# Designing a minibinder against a Geothrix VapC toxin

The target is a type II toxin-antitoxin system VapC family toxin from unclassified Geothrix.

Target sequence: MKRFLLDSNVCIACLRRKPWALKALAGVSRASVAVSPLTVGELVIGAHLSEDPNRELSKVEEFLRPIQVLPFGREEAYQWAALDAQLRRLGNRIETEDAMIAATALAHEMILVTGNTKHFNRVKGLKVVDWEHHPPKGGSGS

Starting binder sequence: DWPLLRVLLRDVADGMTPAEEEAEWQRFVRAVVNGDEAVLEEFAEPDDSPRNRGYNEVLRRRRRRRRRRR

Computed backbone of the complex, before any changes:
Amino acid sequence: MKRFLLDSNVCIACLRRKPWALKALAGVSRASVAVSPLTVGELVIGAHLSEDPNRELSKVEEFLRPIQVLPFGREEAYQWAALDAQLRRLGNRIETEDAMIAATALAHEMILVTGNTKHFNRVKGLKVVDWEHHPPKGGSGS
Amino acid sequence: DWPLLRVLLRDVADGMTPAEEEAEWQRFVRAVVNGDEAVLEEFAEPDDSPRNRGYNEVLRRRRRRRRRRR
Repeated sequence: MKRFLLDSNVCIACLRRKPWALKALAGVSRASVAVSPLTVGELVIGAHLSEDPNRELSKVEEFLRPIQVLPFGREEAYQWAALDAQLRRLGNRIETEDAMIAATALAHEMILVTGNTKHFNRVKGLKVVDWEHHPPKGGSGS
Repeated sequence: DWPLLRVLLRDVADGMTPAEEEAEWQRFVRAVVNGDEAVLEEFAEPDDSPRNRGYNEVLRRRRRRRRRRR
């Protein structure tokens, strides 16, 4: 069963009610999606910076309530270190937050869902999809 | 049944009576289930809405960090 780790740009698209994001989310099982703590932090930052932080934070909390938040502990840290070292040796370093999200997906054998595929395609072994341009095949009868 | 869809509608429901909000909720859920993009687009929030200022900053930070000299 495919499992999906959502990047913050996907979650923000949902919060904005973008049709592609709503359709994509409706096309996958709730049990198949998760977020990293980095994504949670970015959504909460966005809420704090909004014109009505308390209202926006309430929305973020309710949005996240049914979504599993994966840990960033020892296993993820080892994945992150190995990934960062590999990218440094190749001269292809990516930002720390991106590397930690990629490490989370690798540690849990998940597909990373993001609109920022170019950065993440540098990461060996990471499966990446862009649901805006490649919608999941859910909801279709066969 | 996605309970999170109700919270997403909260900004659209501002100023509505409970009856109006329920009608909009049913229309929204139907559009999501059916993939009705024309109706879903009516619900979409513009990217430049003031409500999106914080999220725009988060997205901009992720897209523009590479502009630093290395």

All structures and changes in binding described here come from computation, and none has been measured.

## Trial 1

Problem: With the starting binder as the baseline, is Gly35Met + Glu45Lys predicted to gain binding?

Solution: No, it is predicted to lose binding, and the baseline stays. Binder loop residue Glu45 has a backbone hydrogen bond to target Arg16 and a salt bridge to target Arg17, while Gly35 only grazes target Lys23. The variant cannot be placed reliably on the target. A lysine beside these arginines may be repelled, but the effects of the two changes cannot be separated.

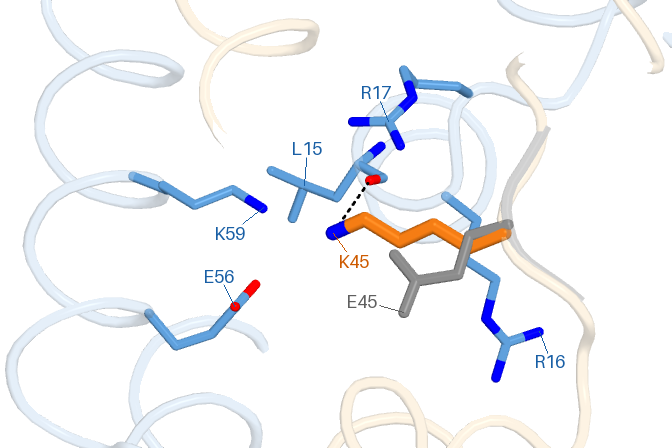
Glu45Lys near target Arg16 and Arg17, with the old side chain gray, the new one orange and target residues blue. In every panel, a dashed line is a polar contact in that particular model; some don't hold up in repeat predictions, and the text doesn't count them.

## Trial 2

Problem: Is Asp1Gly + Tyr55Phe a predicted gain, loss or wash?

Solution: A predicted gain, and it becomes the baseline. In binder helix 4, Tyr55 lies against target Ile12, Leu15 and Gly46 and hydrogen-bonds to target Glu56. Phe55 gives up that bond but adds target Leu43, Ala47 and Val60, a nonpolar setting that plausibly suits a ring without a hydroxyl. At the binder's tip, where Asp1 only brushes target Arg30, Gly1 forms backbone hydrogen bonds with target Leu25 and Val28. Either change could be responsible.

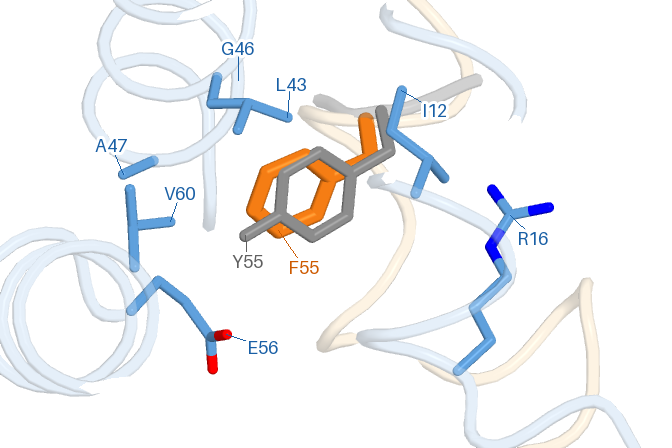
Tyr55Phe among target Ile12, Leu43, Ala47, Glu56 and Val60.

## Trial 3

Problem: After Val12Leu + Phe28Tyr + Phe55Tyr, how does predicted binding compare with the baseline?

Solution: It is predicted to be worse, so the changes are dropped. Binder positions 12 and 28 keep their respective partners, target Arg17 and Leu22. Tyr55 regains the hydrogen bond to target Glu56 but leaves target Leu43 and Ala47, and binder Trp2 replaces Gly1 in bonding to the target backbone. Poorer packing at 55 may contribute, though it is not isolated here.

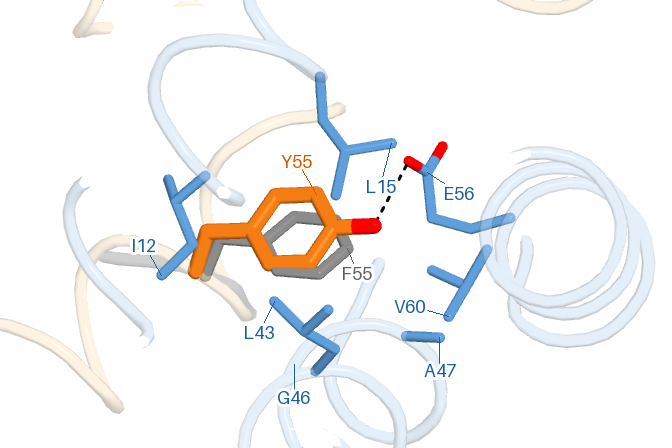
Phe55Tyr beside target Leu43, Ala47 and Glu56.

## Trial 4

Problem: Is Leu5Phe + Leu8Asp predicted to improve on the baseline?

Solution: No, it is a large predicted step backward and is discarded. In binder helix 1, Leu5 rests on target Leu22, Leu25 and Ala26, and Leu8 on target Cys14, Leu15 and Phe63. Phe5 finds no lasting partner, Asp8 only skims target Arg17 and Lys59, and binder Gly1 loses its backbone bonds. A charge probably suits this hydrophobic surface poorly, and the bulkier ring may also fail to fit.

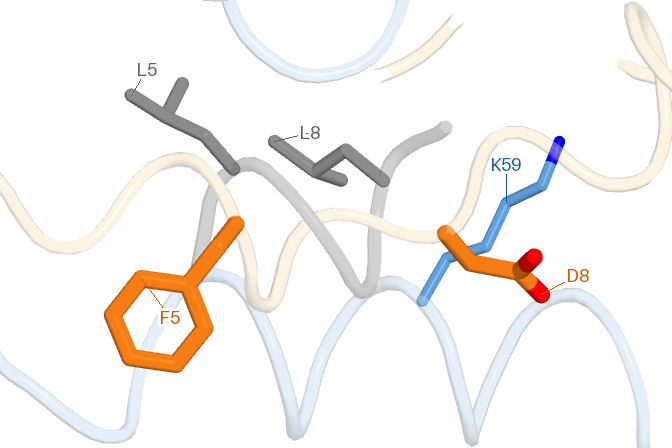
Leu5Phe + Leu8Asp near target Lys59, with the old binder laid onto the new pose.

## Trial 5

Problem: Does Val12Phe + Phe28Thr + Gly54Glu look like a gain or a loss for binding?

Solution: A large predicted loss, so the baseline stands. Binder Val12 contacts target Arg17, Phe28 contacts target Leu22, and Gly54 in helix 4 lies just within reach of target Gly46, Leu49 and Ser50. Glutamate might crowd that close approach, but the variant yields no dependable structure, leaving the cause open.

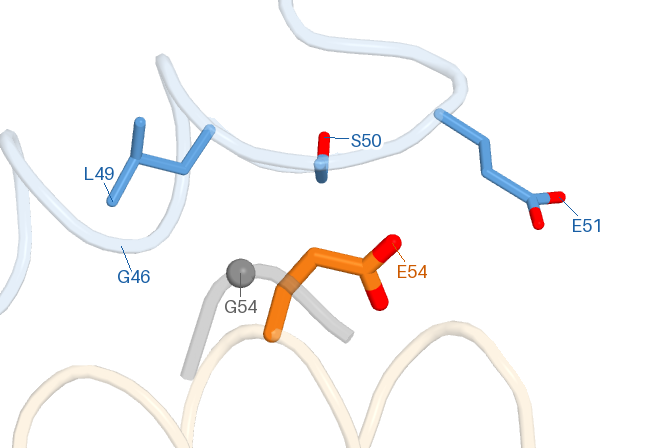
Gly54Glu facing target Gly46, Leu49, Ser50 and Glu51.

## Trial 6

Problem: Should Arg10Glu be expected to gain binding?

Solution: No, it is expected to lose binding and is not kept. Arg10, in binder helix 1, forms a salt bridge with target Glu62, whereas Glu10 hardly reaches target Lys59. Binder Gly1 also loses its backbone bonds, and Trp2 leaves target Ala26. An acid near target Glu62 may unsettle the start of the helix.

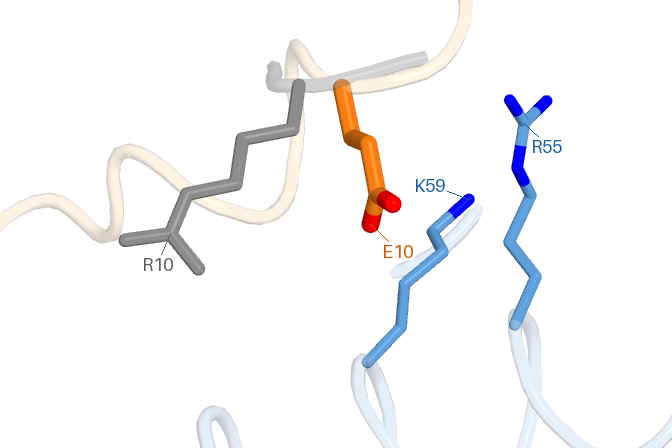
Arg10Glu near target Arg55 and Lys59, with the old binder laid onto the new pose.

## Trial 7

Problem: A quick check on Gly35Asp: gain, loss or wash?

Solution: A predicted wash, so the binder keeps Gly35. This loop glycine has no stable partner, and Asp35 adds a salt bridge to target Lys23, while binder Leu4 loses contact with target Arg30. Charge pairs often yield little when water competes for both partners, which may apply here.

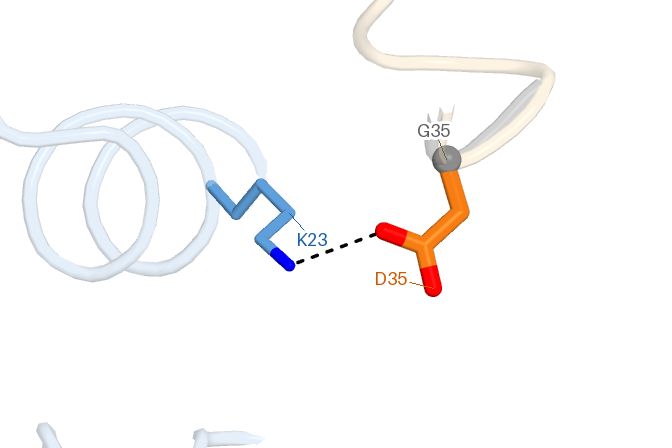
Gly35Asp beside target Lys23.

## Trial 8

Problem: Following Asp14Glu, how does the binder compare with the baseline?

Solution: It is modelled to bind comparably, and Asp14 stays. Either acid in this binder loop forms a salt bridge with target Arg55, so the extra side-chain length appears to make little difference.

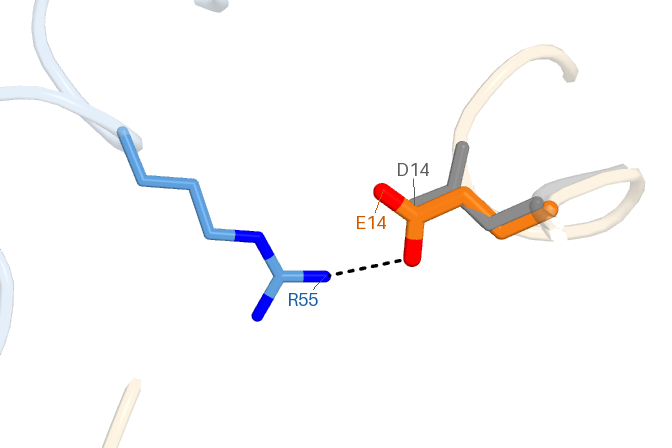
Asp14Glu beside target Arg55.

## Trial 9

Problem: Is Leu4Val a predicted improvement on the baseline?

Solution: No, it is a predicted step backward, and leucine is retained. Leu4, in binder helix 1, meets target Arg30, Pro66 and Ile67, whereas Val4 meets target Phe63 and Pro66. Binder Gly1 loses its backbone bonds, and Trp2 leaves target Ala26. Leucine's longer reach seems to help seat this end of the binder.

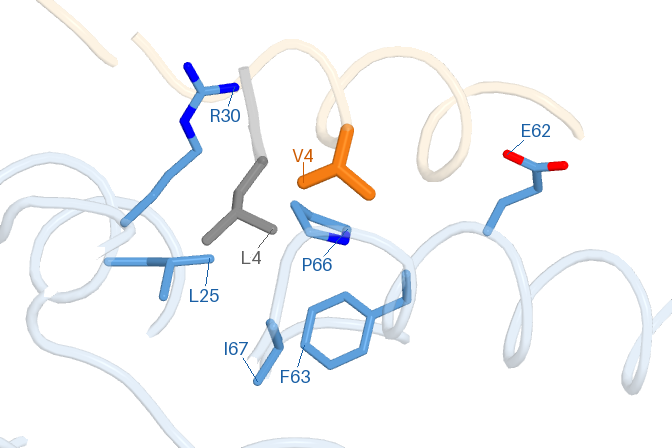
Leu4Val among target Arg30, Phe63, Pro66 and Ile67.

## Trial 10

Problem: Would you expect Arg66Tyr to be a gain or a loss?

Solution: Seemingly neither: the prediction is a wash, and Arg66 remains. In binder helix 4, Tyr66 preserves the packing against target Asn116 and His119 but gives up the salt bridge to target Asp98. That bridge therefore looks dispensable when a large side chain maintains the packing.

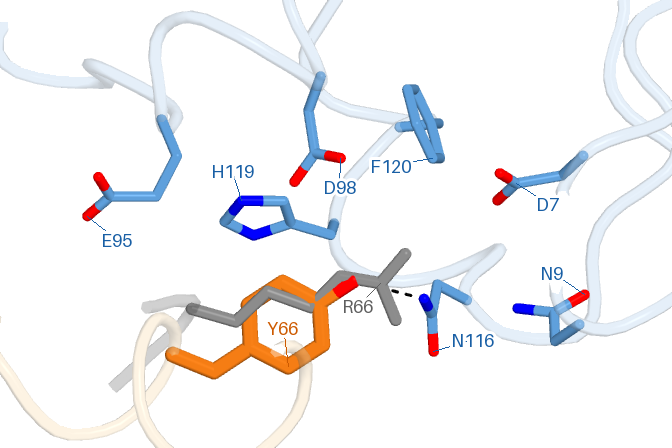
Arg66Tyr near target Asp98, Asn116 and His119.

## Trial 11

Problem: Should Arg65Lys count as a predicted gain in binding?

Solution: Yes, it is predicted to gain binding and becomes the baseline. In binder helix 4, Lys65 keeps the salt bridge to target Glu97 and the packing against target Glu95, but lacks arginine's bridge to target Glu42. Binder Arg69 now also reaches target Glu95, although it nears the like-charged target Arg93. Both residues complement this acidic patch, and the contacts do not clearly explain lysine's advantage.

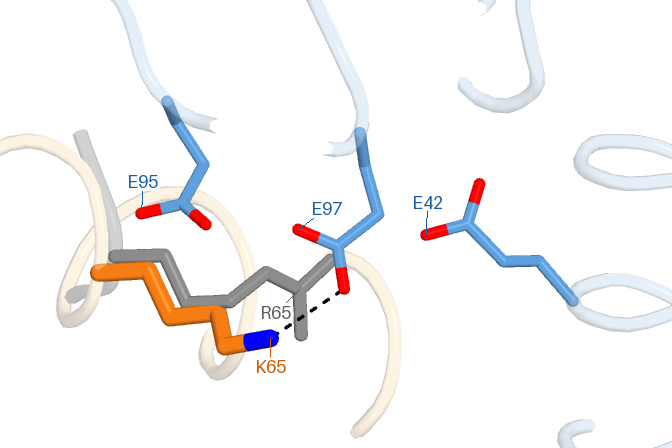
Arg65Lys facing target Glu42, Glu95 and Glu97.

## Trial 12

Problem: Gain, loss or wash for Leu4Ala?

Solution: A predicted loss, so the change is dropped. Binder Leu4 spans target Leu25, Arg30, Pro66 and Ile67, of which Ala4 retains only Pro66. Binder Trp2 again takes over from Gly1 in bonding to the target backbone. As with valine, a shorter side chain apparently cannot fill this site.

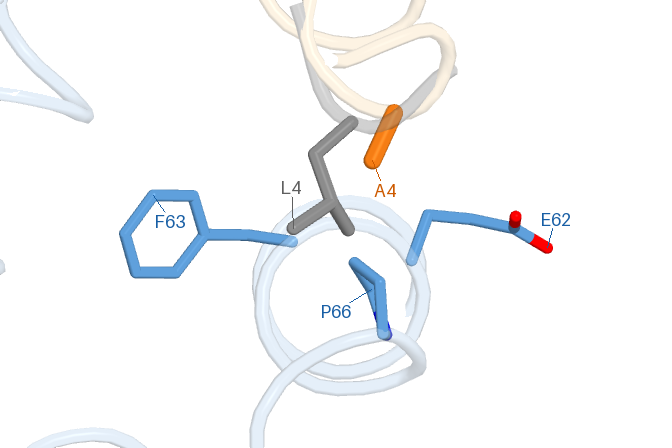
Leu4Ala near target Glu62, Phe63 and Pro66, with the old binder laid onto the new pose.

## Trial 13

Problem: How does the binder carrying Ala44Asp compare with the baseline?

Solution: It is predicted to bind worse and is set aside. Binder loop residue Ala44 lightly touches target Arg16, Arg17 and Pro19. Asp44 lies against target Lys18 and Pro19 and forms a salt bridge with that lysine, to which binder Glu45 adds a backbone hydrogen bond. These added contacts do not explain the loss.

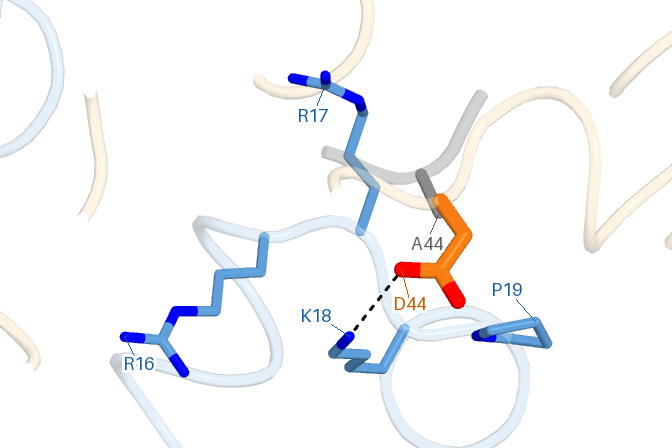
Ala44Asp beside target Arg16, Arg17, Lys18 and Pro19.

## Trial 14

Problem: Is Leu5Ile + Glu37Leu + Phe55Leu expected to be an improvement?

Solution: No, predicted binding falls, and the baseline holds. Binder Ile5 keeps leucine's partners, but Leu37 in helix 3 forfeits the salt bridge to target Lys23. Binder Leu55 touches only target Ile12, abandoning the rest of the pocket that phenylalanine fills. The emptier pocket and the missing bridge are both plausible causes.

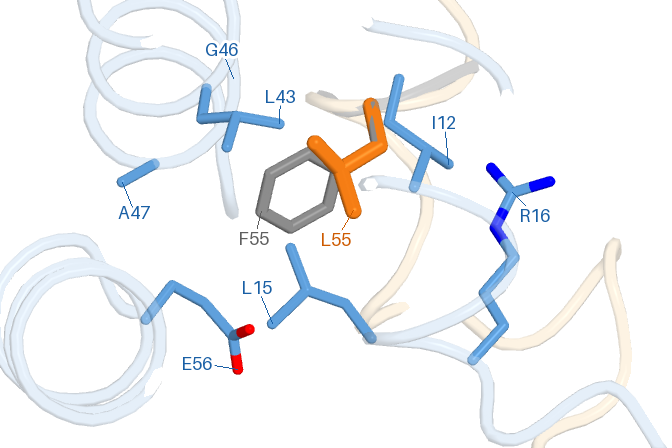
Phe55Leu among target Ile12, Leu15, Leu43 and Ala47.

## Trial 15

Problem: Does Arg10Leu + Phe28Leu + Phe55Tyr appear to be a gain or a loss?

Solution: Apparently neither, as predicted binding is about level, and the baseline is unchanged. Binder Arg10 only grazes target Glu62 in this baseline, and Leu10 has no lasting contact. Leu28 draws back from target Leu22, while binder Val32 reaches target Lys23. Tyr55 again trades target Leu43 and Ala47 for a hydrogen bond to target Glu56. A level result may conceal opposing effects.

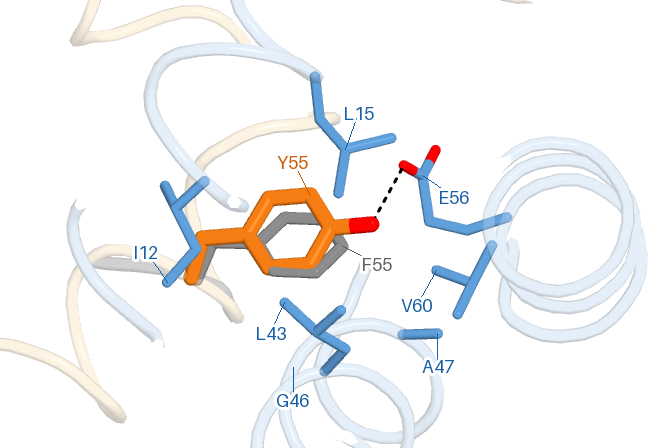
Phe55Tyr with target Leu43, Ala47, Glu56 and Val60.

## Trial 16

Problem: Is Leu59Met predicted to gain binding?

Solution: No, it is predicted to lose binding, and Leu59 stays. Both side chains in binder helix 4 rest on target Asn9 and Ile12, but with methionine, binder Phe55 loses target Ala47 and Glu56. The longer, more flexible chain may disturb the ring one helical turn away.

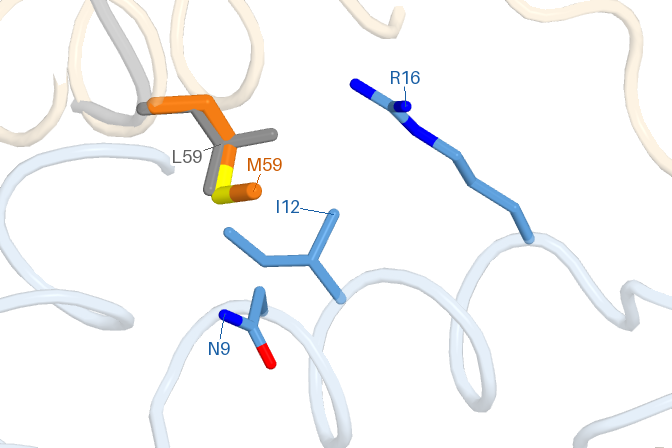
Leu59Met beside target Asn9, Ile12 and Arg16.

## Trial 17

Problem: Is Phe28Leu alone a gain, a loss or a wash?

Solution: A predicted gain, and it becomes the baseline. In binder helix 2, Phe28 packs against target Leu22, which Leu28 scarcely reaches. Binder Val32 and Glu41 gain contact with target Lys23 and Pro19 respectively, while Leu8 loses its backbone bond to target Arg17 and Phe55 leaves target Leu15. The smaller residue may let helices 2 and 3 settle closer. This also suggests that Arg10Leu, Phe55Tyr or both offset its benefit in trial 15.

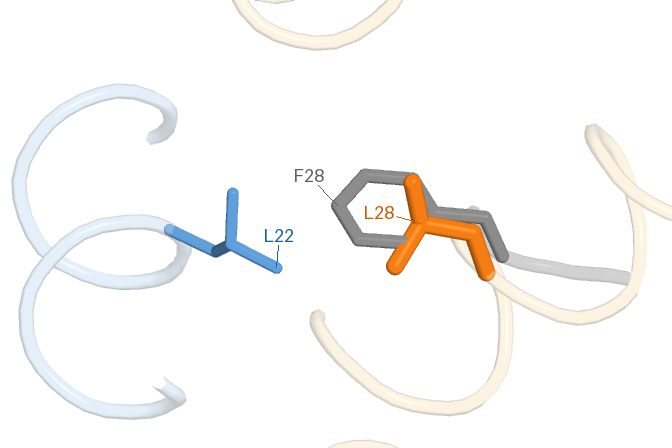
Phe28Leu beside target Leu22.

## Trial 18

Problem: With Gly35Asp made on this baseline, how does binding compare?

Solution: It is again predicted to be comparable, and the change is not adopted. Binder Asp35 forms the salt bridge to target Lys23 that glycine cannot, with no evident benefit in either background.

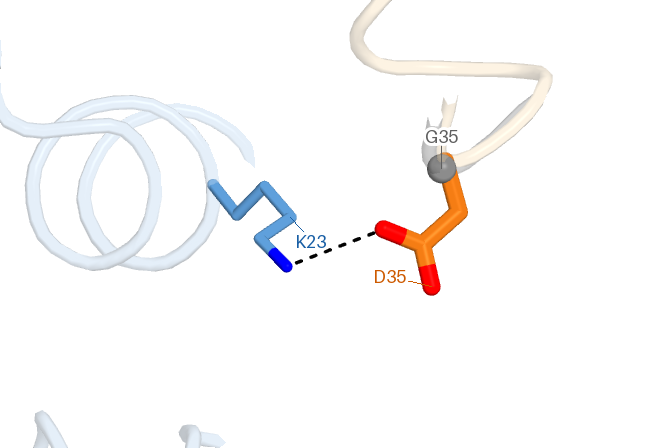
Gly35Asp next to target Lys23.

## Trial 19

Problem: Is Val7Pro + Glu45Ile + Arg62Asn predicted to improve on the baseline?

Solution: Yes, it is a predicted improvement, and all three changes are kept. In binder helix 1, Pro7 retains valine's contact with target Glu62 and adds target Pro66. In the loop, Ile45 keeps the backbone bond to target Arg16 and replaces the salt bridge to target Arg17 with packing, as arginine's nonpolar stem allows. In helix 4, Asn62 exchanges salt bridges to target Glu42 and Asp98 for hydrogen bonds to target Ser8 and Asn9. Binder Gly1 also gains a backbone bond to target Ala26. No single change can be credited.

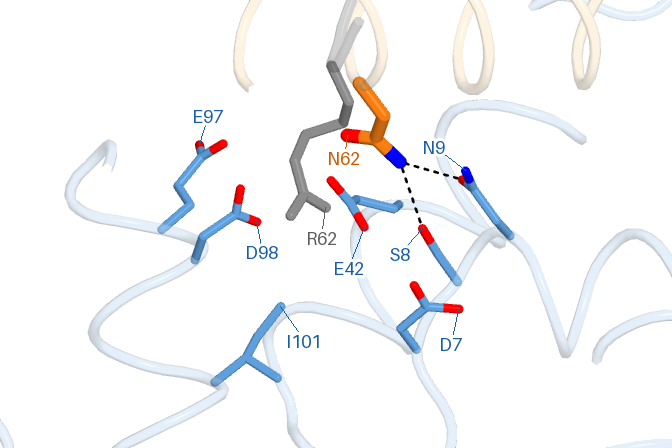
Arg62Asn near target Ser8, Asn9, Glu42 and Asp98.

## The final design

The best design is the one from trial 19, predicted to bind far better than the start. It carries Asp1Gly + Val7Pro + Phe28Leu + Glu45Ile + Tyr55Phe + Arg62Asn + Arg65Lys, and its interface is modelled with confidence.

Final binder sequence: GWPLLRPLLRDVADGMTPAEEEAEWQRLVRAVVNGDEAVLEEFAIPDDSPRNRGFNEVLRRNRRKRRRRR

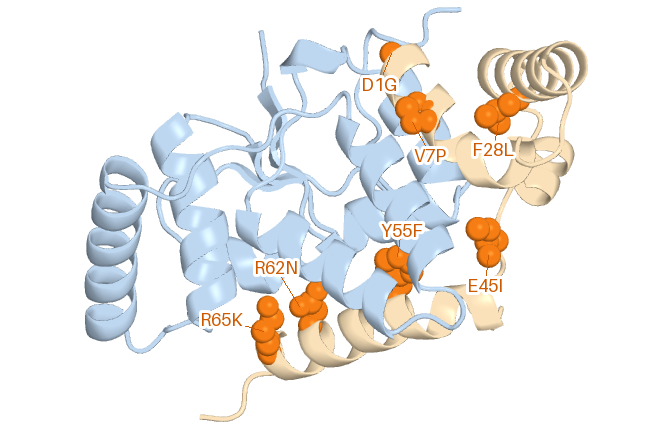
The final complex, with the target pale blue, the binder pale orange and side chains that differ from the start as orange spheres.

## What this target wants from a binder

The predictions favor well-fitted hydrophobic side chains in two regions. In binder helix 1, leucines at 4, 5 and 8 cover the surface around target Leu15, Leu22, Leu25, Phe63 and Pro66, with Gly1 bonding to the adjacent target backbone. In helix 4, Phe55 fills the pocket lined by target Ile12, Leu43, Ala47 and Val60, with binder Leu59 alongside. At binder position 28, leucine is favored over phenylalanine despite touching the target less.

Around target Arg16, Arg17 and Lys18, the favored binder uses backbone bonds from positions 8, 43 and 45, acids at 11 and 47, and asparagines at 52 and 56. Binder Arg61, Lys65 and Arg66 answer the acidic patch that includes target Glu42, Glu97 and Asp98, while a neutral Asn62 bonds to target Ser8 and Asn9.

The predictions disfavor shortening binder Leu4, glutamate at 10, aspartate at 44 and methionine at 59. Aspartate at 8, lysine at 45, glutamate at 54 and leucine at 55 are also suspect, though each is seen only alongside other changes. An extra salt bridge is by itself a poor guide: it brings no predicted benefit at binder position 35 and accompanies a predicted loss at 44.